Mutating a minibinder against a VOC domain-containing protein

The target is a VOC domain-containing protein: MAVRPAVHLAIPVDDLSAARRFYGGVLGLDEGRSTDHWIDWNLHGHQLVTHLAADRGSRQLSEVDGHPVPIPHFGLLLPVEQFHALADRLRAAGTDFVLPPYRRYPGQPAEQWTMFFHDPAGNALEFKAFLDQSQVFAR

Starting binder: RRRPKRRGEMELVKIGDYWWVKVQAGELSAWQFLGKLPEKLSPEVEEQLRKIKEFAEAGIDLSDEEDMEELRAMMREAKAIAQR

Computed backbone of the complex, before any changes:
């Protein structure tokens, strides 16, 4: 495996079984190790940890493209085909969308698909797909 | 040499409509998503689960990189067979 820095992110959950159903079953992520208090997830090479916790983060909103969206949120920039495949699985699973899949900036260089949803514990996720990958860090 | 390995335990776990195979040894566990399973498991799925069970029960250290790699390979095979 190539050695590159990876993101490590721990998020609070209140039910590890619900987290498994969502991250493992719906999102399709492979697990690493786990205990009765936390589960390591392989988020496409990044380490996501769902940690059993009593205290949850704040539920703040920000505005993106005229829509209120939750902050903080996390997720991945996916290839367009993988984005749509994931969106289909989320729809089939009855996922709690904040913003269902839609296209931002149509016809423009930054054209991208995006979707926002919650996990069972109320953590916010955003997955995006740029039609032109060179635009991810465009100035 | 490492510490003596512990007897692991294998369990099938259902959460909602989906199944996992779980191996526990001490405080650590390793889980593998299998998907939806039929009421009667195919002989191929049963055989692969038996291999995982025997590997775990013979002694395993889930903090050990080699043990985890071998267990994960067996678990990936179980998923592949179950989803055929």
């Amino acid at each position: 495996m190539a050695v590159r820095p990876a993101v490590h992110l721990a998020i609070p959950v209140d039910d590890l079984s619900a987290a498994r159903r969502f991250y493992g079953g719906v999102l399709g992520l492979d697990e690493g190790r786990s205990t009765d208090h936390w589960i390591d997830w392989n988020l496409h090479g990044h380490q996501l940890v769902t940690h059993l916790a009593a205290d949850r983060g704040s539920r703040q909103l920000s505005e993106v493209d005229g829509h209120p969206v939750p902050i903080p949120h996390f997720g991945l920039l996916l290839p367009v085909e993988q984005f749509h495949a994931l969106a289909d699985r989320l729809r089939a699973a009855g996922t709690d969308f904040v913003l269902p899949p839609y296209r931002r900036y149509p016809g423009q260089p930054a054209e991208q698909w995006t979707m926002f949803f919650h996990d069972p514990a109320g953590n916010a996720l955003e997955f995006k797909a740029f039609l032109d990958q060179s635009q991810v860090f465009a100035r | 040499r490492r510490r003596p390995k512990r007897r692991g335990e294998m369990e099938l776990v259902k959460i909602g409509d989906y199944w996992w195979v779980k191996v526990q040894a001490g405080e650590l566990s390793a889980w593998q998503f299998l998907g939806k399973l039929p009421e009667k498991l195919s002989p191929e799925v049963e055989e692969q689960l038996r291999k995982i069970k025997e590997f775990a029960e013979a002694g395993i250290d889930l903090s050990d990189e080699e043990d985890m790699e071998e267990l994960r390979a067996m678990m990936r095979e179980a998923k592949a067979i179950a989803q055929r």

All structures and binding outcomes here are predicted, not measured.

Mutant M68F has higher predicted affinity than the starting design and becomes the incumbent. In the binder's second helix, methionine rests against target R33, whereas phenylalanine covers target G32 too. A flat ring plausibly suits the backbone that glycine leaves exposed. Binder E65 also gains a salt bridge to target R33, while binder R72 loses its hydrogen bond to target G32.

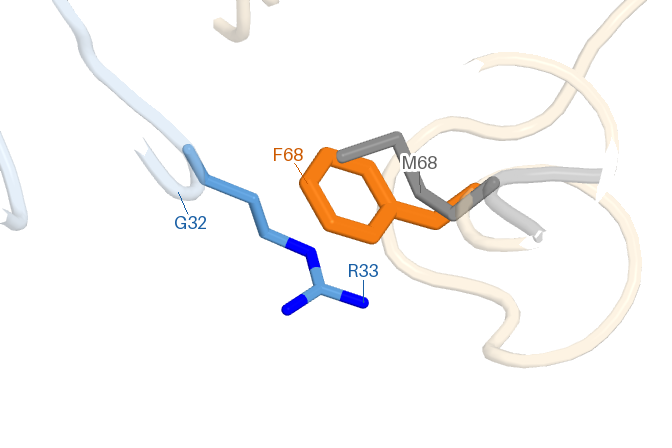
M68F beside target G32 and R33, with the old side chain gray, the new one orange and target residues blue. In every panel, a dashed line is a polar contact in that particular model; the description keeps to bonds found in a majority of the models.

With L62W, the binder's predicted hold on the target loosens. Either residue at this loop position hydrogen-bonds to target R33 through its own backbone, so the larger ring adds no contact. Binder R76 newly meets target D30, but the contacts don't explain the decline.

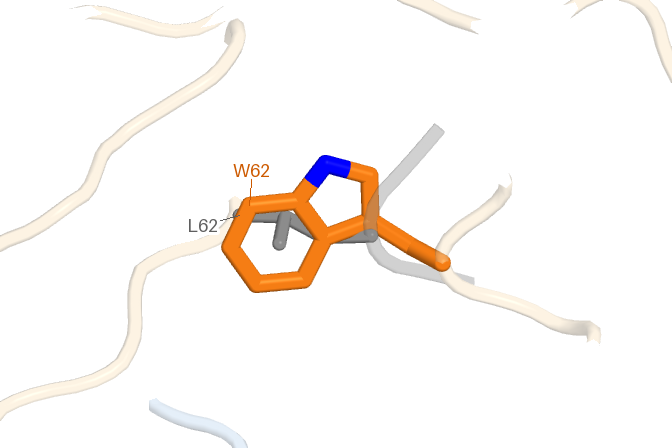
L62W, with no target residue close enough to draw.

Given W20F, S29A, W31Q and L41F, expected binding is greatly diminished, and the binder cannot be placed reliably. In the incumbent's strands, W20 lies against target R20 and R21, S29 hydrogen-bonds with target S34, and W31 covers target R20 and E31. Binder loop residue L41 has no steady contact. Losing both tryptophans is a likely cause, though no mutation is isolated.

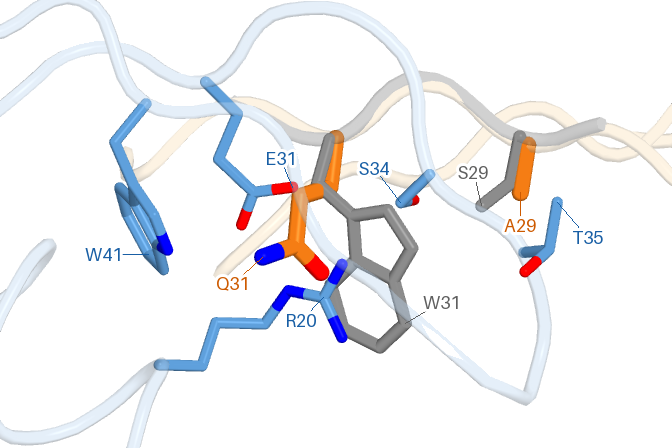
S29A and W31Q laid onto the earlier pose, with target R20, E31, S34, T35 and W41.

Together, Q32K, F33Q, F68D and R76Y produce much looser modelled binding than the incumbent, with no dependable docking. Binder Q32 (third strand) and R76 (second helix) only graze target D30 beforehand. The likelier cost is making two aromatic contacts polar: binder F33, also on the third strand, against target G25, and binder F68 against target G32 and R33.

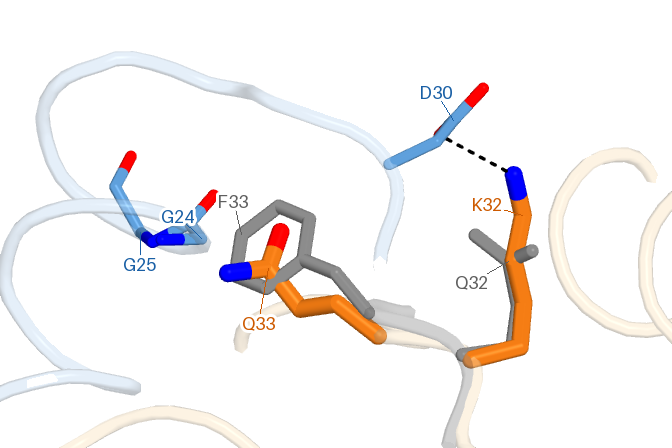
F33Q and Q32K with target G24, G25 and D30.

L28K is predicted to be far weaker than the incumbent. This third-strand leucine leans on target W38 in the incumbent, and with lysine the complex becomes uncertain. Presumably a charged amine is a poor substitute for a hydrophobic side chain beside that ring.

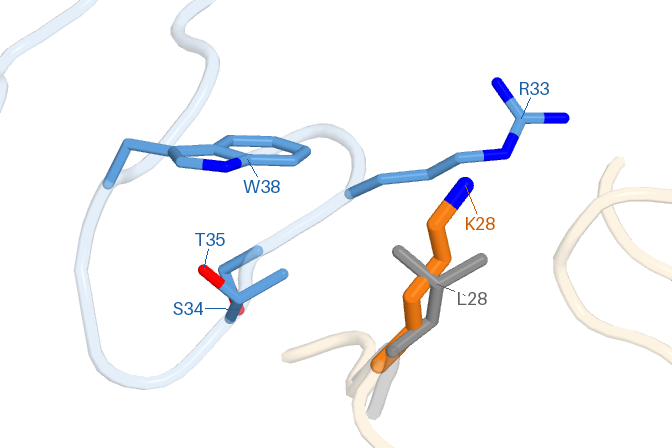
L28K with target R33, S34, T35 and W38.

For predicted binding, combining G16Q, W31Q, L62Q and F68T is very harmful, leaving no trustworthy placement. In the incumbent's loops, G16 brushes target R21 and L62 bonds to target R33 through its backbone. I would suspect the lost rings more, binder W31 over target R20 and E31 and binder F68 over target G32 and R33, but the effects can't be separated.

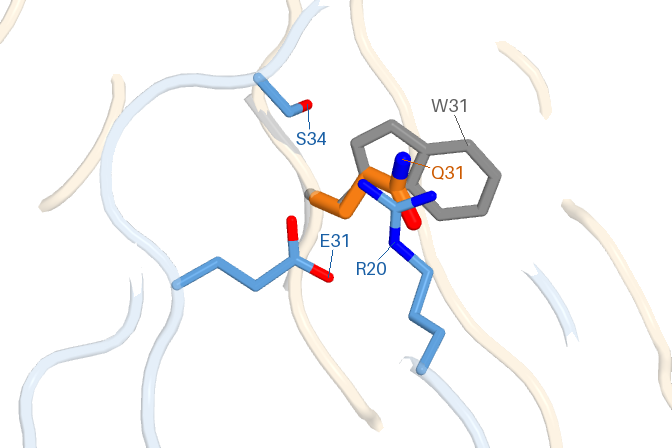
W31Q laid onto the earlier pose, with target R20, E31 and S34.

The mutant carrying E27D, Q32I, S63N and D64P has far lower computed affinity and no well-defined binding mode. All the original residues are peripheral: binder loop residue E27 skims target S34 and T35, binder Q32 target D30, and binder loop residues S63 and D64 target R33. Such light contacts don't explain the drop, although proline might distort the loop before the second helix.

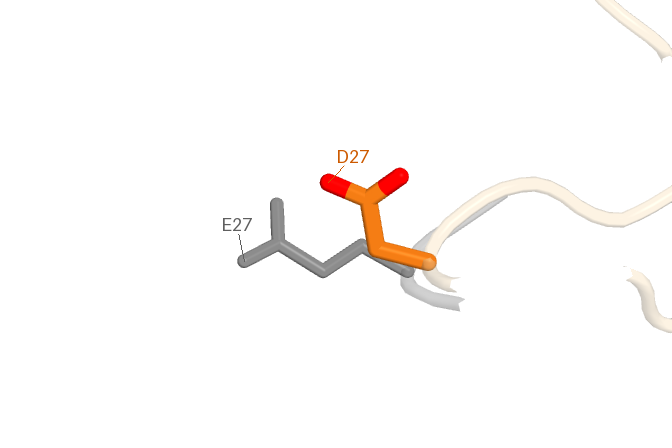
E27D, with no target residue within drawing range.

With W31R, the modelled hold loosens sharply. The third-strand tryptophan spans target R20 and E31, while the arginine mutant finds no convincing position. Arginine could in principle pair with the glutamate, but it gives up the broad ring and would bring positive charge near target R20.

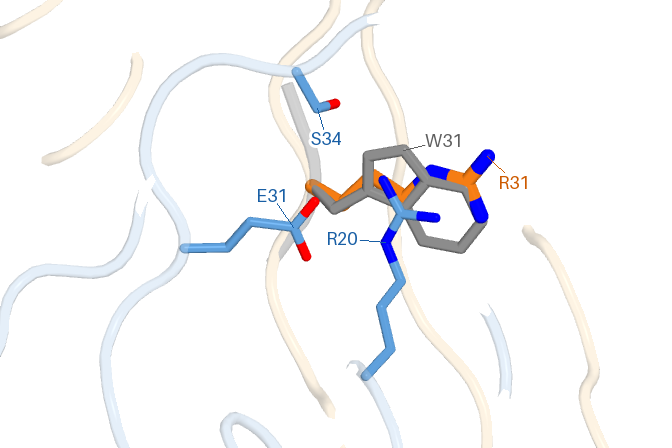
W31R with target R20, E31 and S34.

Given F68Q, binding is expected to be greatly diminished. The helix loses its ring against target G32 and R33, and the docking becomes unreliable. Glutamine is about as long as the original methionine, which does support a modelled complex, so polarity is probably the problem.

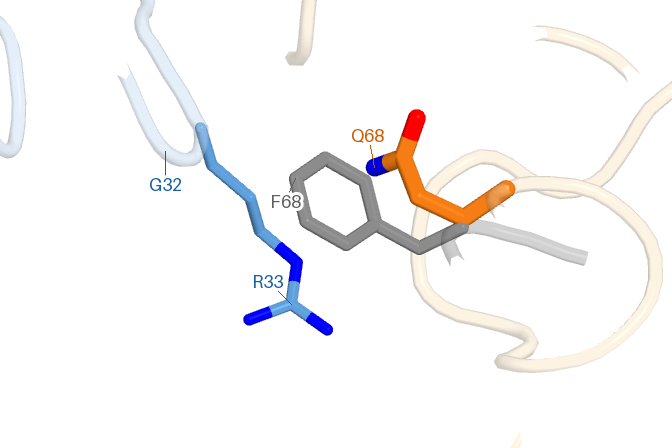
F68Q with target G32 and R33.

S29M produces tighter predicted binding and joins M68F in the incumbent. Serine on the third strand bonds to target S34 through both side chain and backbone. Methionine keeps the backbone-to-backbone bond and lies along target S34 and T35. Covering this target strand appears to be worth more than the hydroxyl's hydrogen bonds.

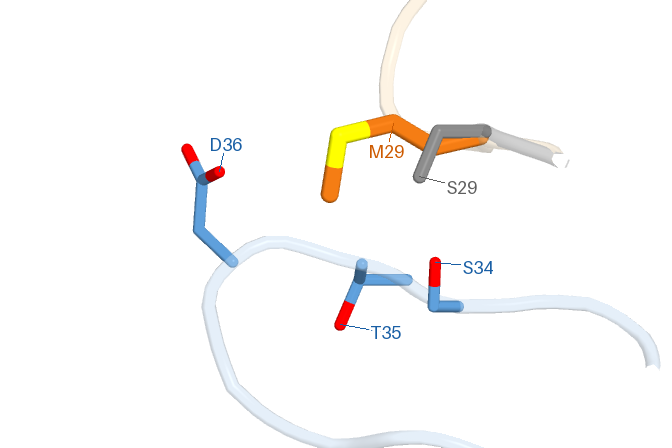
S29M with target S34, T35 and D36.

Against the new incumbent, D64E is computed to be weaker. Both acids make only glancing contact with target R33 from the binder's loop, and binder M29 gains a backbone hydrogen bond to target S34. Nothing in those contacts accounts for the loss.

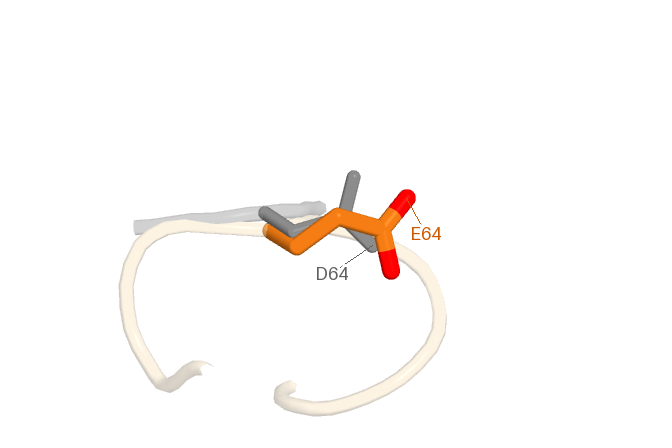
D64E, with no target residue near enough to show.

The combination of L28H, M29G, F33I and F68V is very harmful to predicted binding, and no reliable complex emerges. It alters the binder's hydrophobic contacts with target W38, S34 and T35, G25, and G32 and R33, respectively. Smaller or more polar side chains probably cover these surfaces poorly, and glycine may also destabilize the third strand.

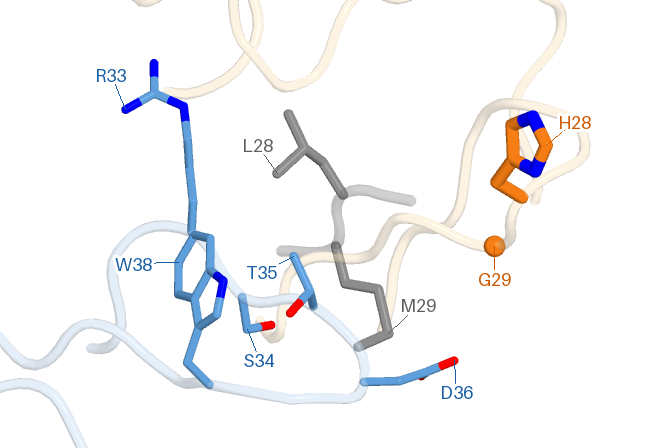
L28H and M29G laid onto the earlier pose, with target R33, S34, T35, D36 and W38.

Mutant E46R has predicted affinity similar to the incumbent's and is not kept. Neither residue at this first-helix position touches the target steadily, which may be why reversing the charge is tolerated. The salt bridge from binder E65 to target R33 disappears without evident cost.

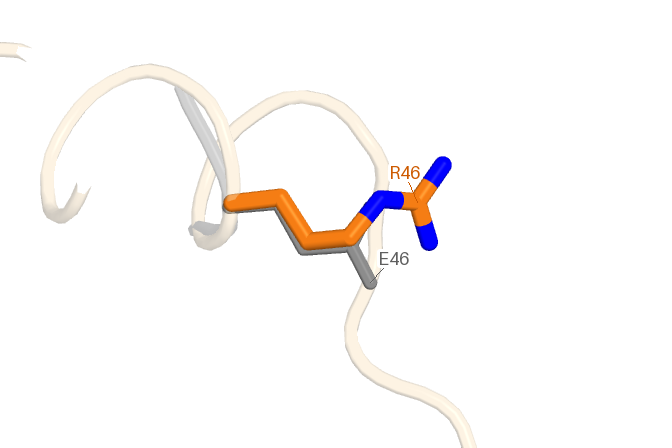
E46R, with no target residue close enough to draw.

With W20Q, the predicted hold becomes much looser. The second-strand tryptophan sits against R20 and R21 on a target helix, and the glutamine mutant has no dependable placement. Aromatic faces pair well with arginine side chains, an interaction glutamine probably cannot replace.

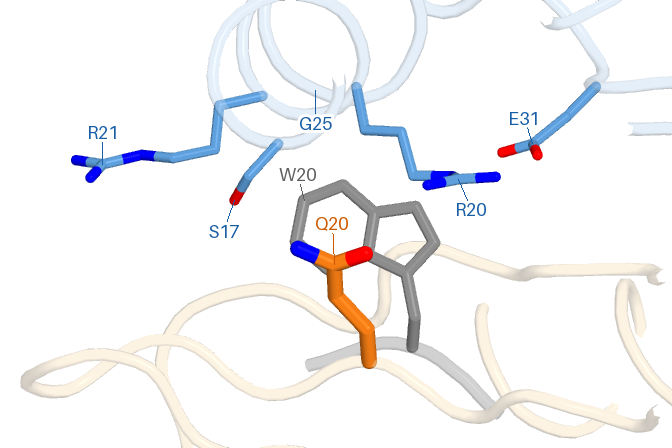
W20Q with target S17, R20, R21, G25 and E31.

Given I15N, expected binding is essentially unaltered, so the incumbent stays. Isoleucine on the first strand contacts target S17, R20 and R21. Asparagine still rests on target R21 and hydrogen-bonds to it and to the backbone of target S17, while binder E65 loses its salt bridge to target R33. The gains seem roughly to offset the losses.

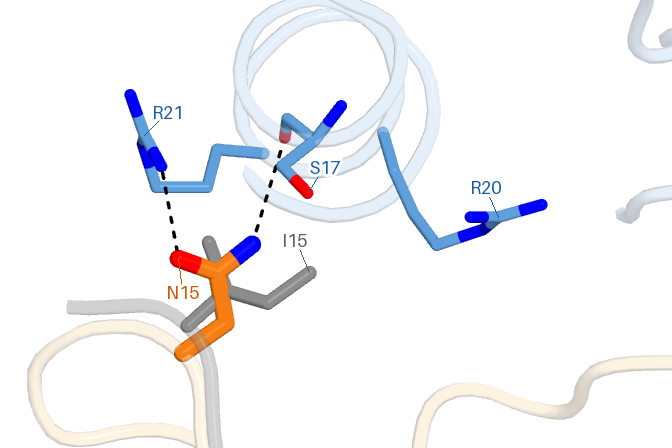
I15N with target S17, R20 and R21.

K79L produces looser modelled binding than the incumbent. Neither side chain at this second-helix position makes steady target contact. Binder R72 gains a salt bridge to target D30 as binder E65 loses its bridge to target R33, an exchange that doesn't clearly explain the result.

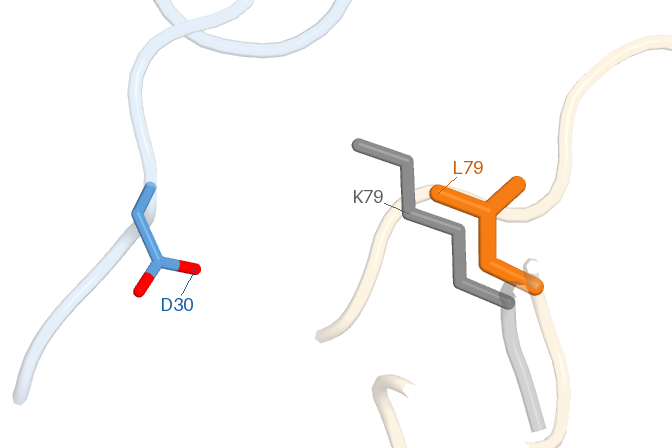
K79L with target D30.

The mutant combining W20F, L28E, M29A and S63A is predicted to be far weaker, with its position on the target unresolved. It shrinks the binder's ring beside target R20 and R21, puts a charge where leucine meets target W38, and trims the methionine along target S34 and T35. Any of these could contribute, whereas binder S63 has only marginal contact with target R33.

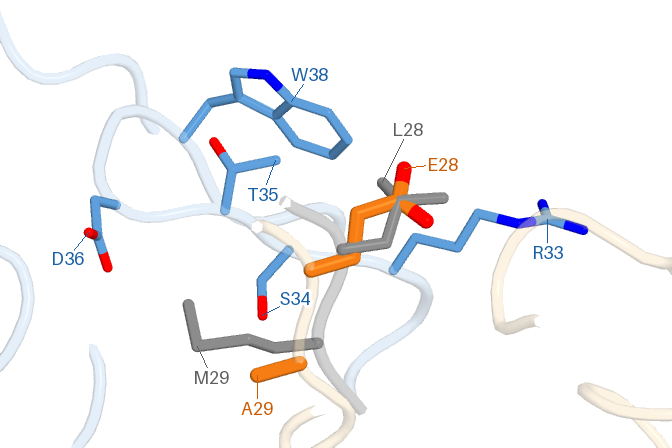
M29A and L28E with target R33, S34, T35, D36 and W38.

For computed binding, W31N is very harmful. Asparagine still touches target R20 and E31 and adds a hydrogen bond to target S34, while binder M29 reaches target D36. The contacts alone wouldn't suggest a loss. Taken with W31R, the result implies that this position depends on the size and aromatic surface of tryptophan.

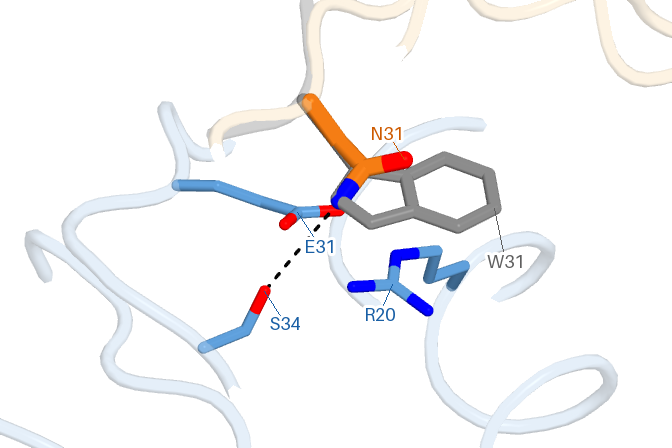
W31N with target R20, E31 and S34.

The mutant carrying I15N, E27D, A30S and S63A has higher predicted affinity and becomes the incumbent. Binder N15 again trades contact with target R20 for hydrogen bonds to target S17 and R21. On the third strand, binder S30 bonds to the backbone of target G32, which alanine only grazes. In the binder's loops, D27 stays marginal at target S34 and T35, as does A63 at target R33.

Elsewhere, binder M29 and W31 gain backbone hydrogen bonds to target S34 and E31, respectively, and binder W20 exchanges target R21 for G24. Since I15N alone changes little, it is tempting to credit A30S with seating the strand more closely, but no mutant isolates it.

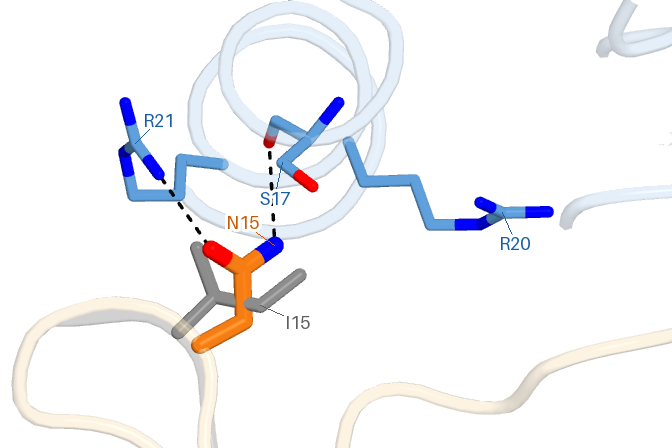
I15N with target S17, R20 and R21.

That mutant is the best design overall. It carries I15N, E27D, S29M, A30S, S63A and M68F, has a confidently modelled interface, and is predicted to bind far better than the start.

Final binder: RRRPKRRGEMELVKNGDYWWVKVQAGDLMSWQFLGKLPEKLSPEVEEQLRKIKEFAEAGIDLADEEDFEELRAMMREAKAIAQR

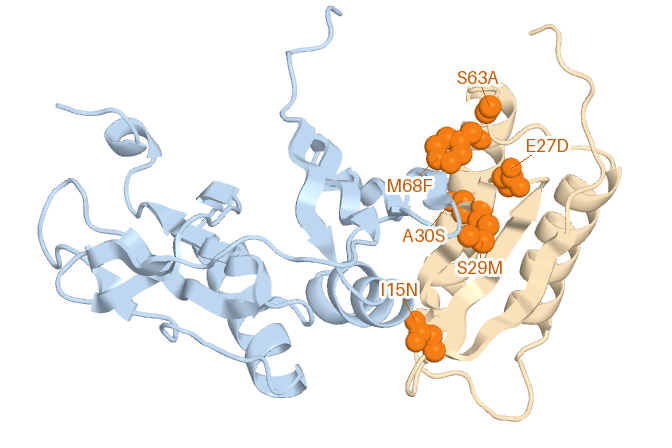
The final complex, with the target pale blue, the binder pale orange and side chains that differ from the start as orange spheres.

The predictions favor a binder whose third strand hydrogen-bonds along target E31 to S34, surrounded by large hydrophobic side chains. Single mutations support binder W20 and W31 around target R20, binder F68 over target G32 and R33, binder M29 along target S34 and T35, and leucine over lysine at binder position 28. Binder F33 against target G25 fits the pattern, though it is only changed in combinations.

Polar groups are accommodated where they have partners: binder N15 with target S17 and R21, binder S30 with target G32, binder R72 and R76 with target D30, and binder E65 with target R33, although that last bridge seems dispensable. The predictions disfavor polar or charged replacements at binder positions 20, 28, 31 and 68, even when one adds a hydrogen bond. They also disfavor L62W, D64E and K79L, so a side chain with little target contact is not necessarily free to change.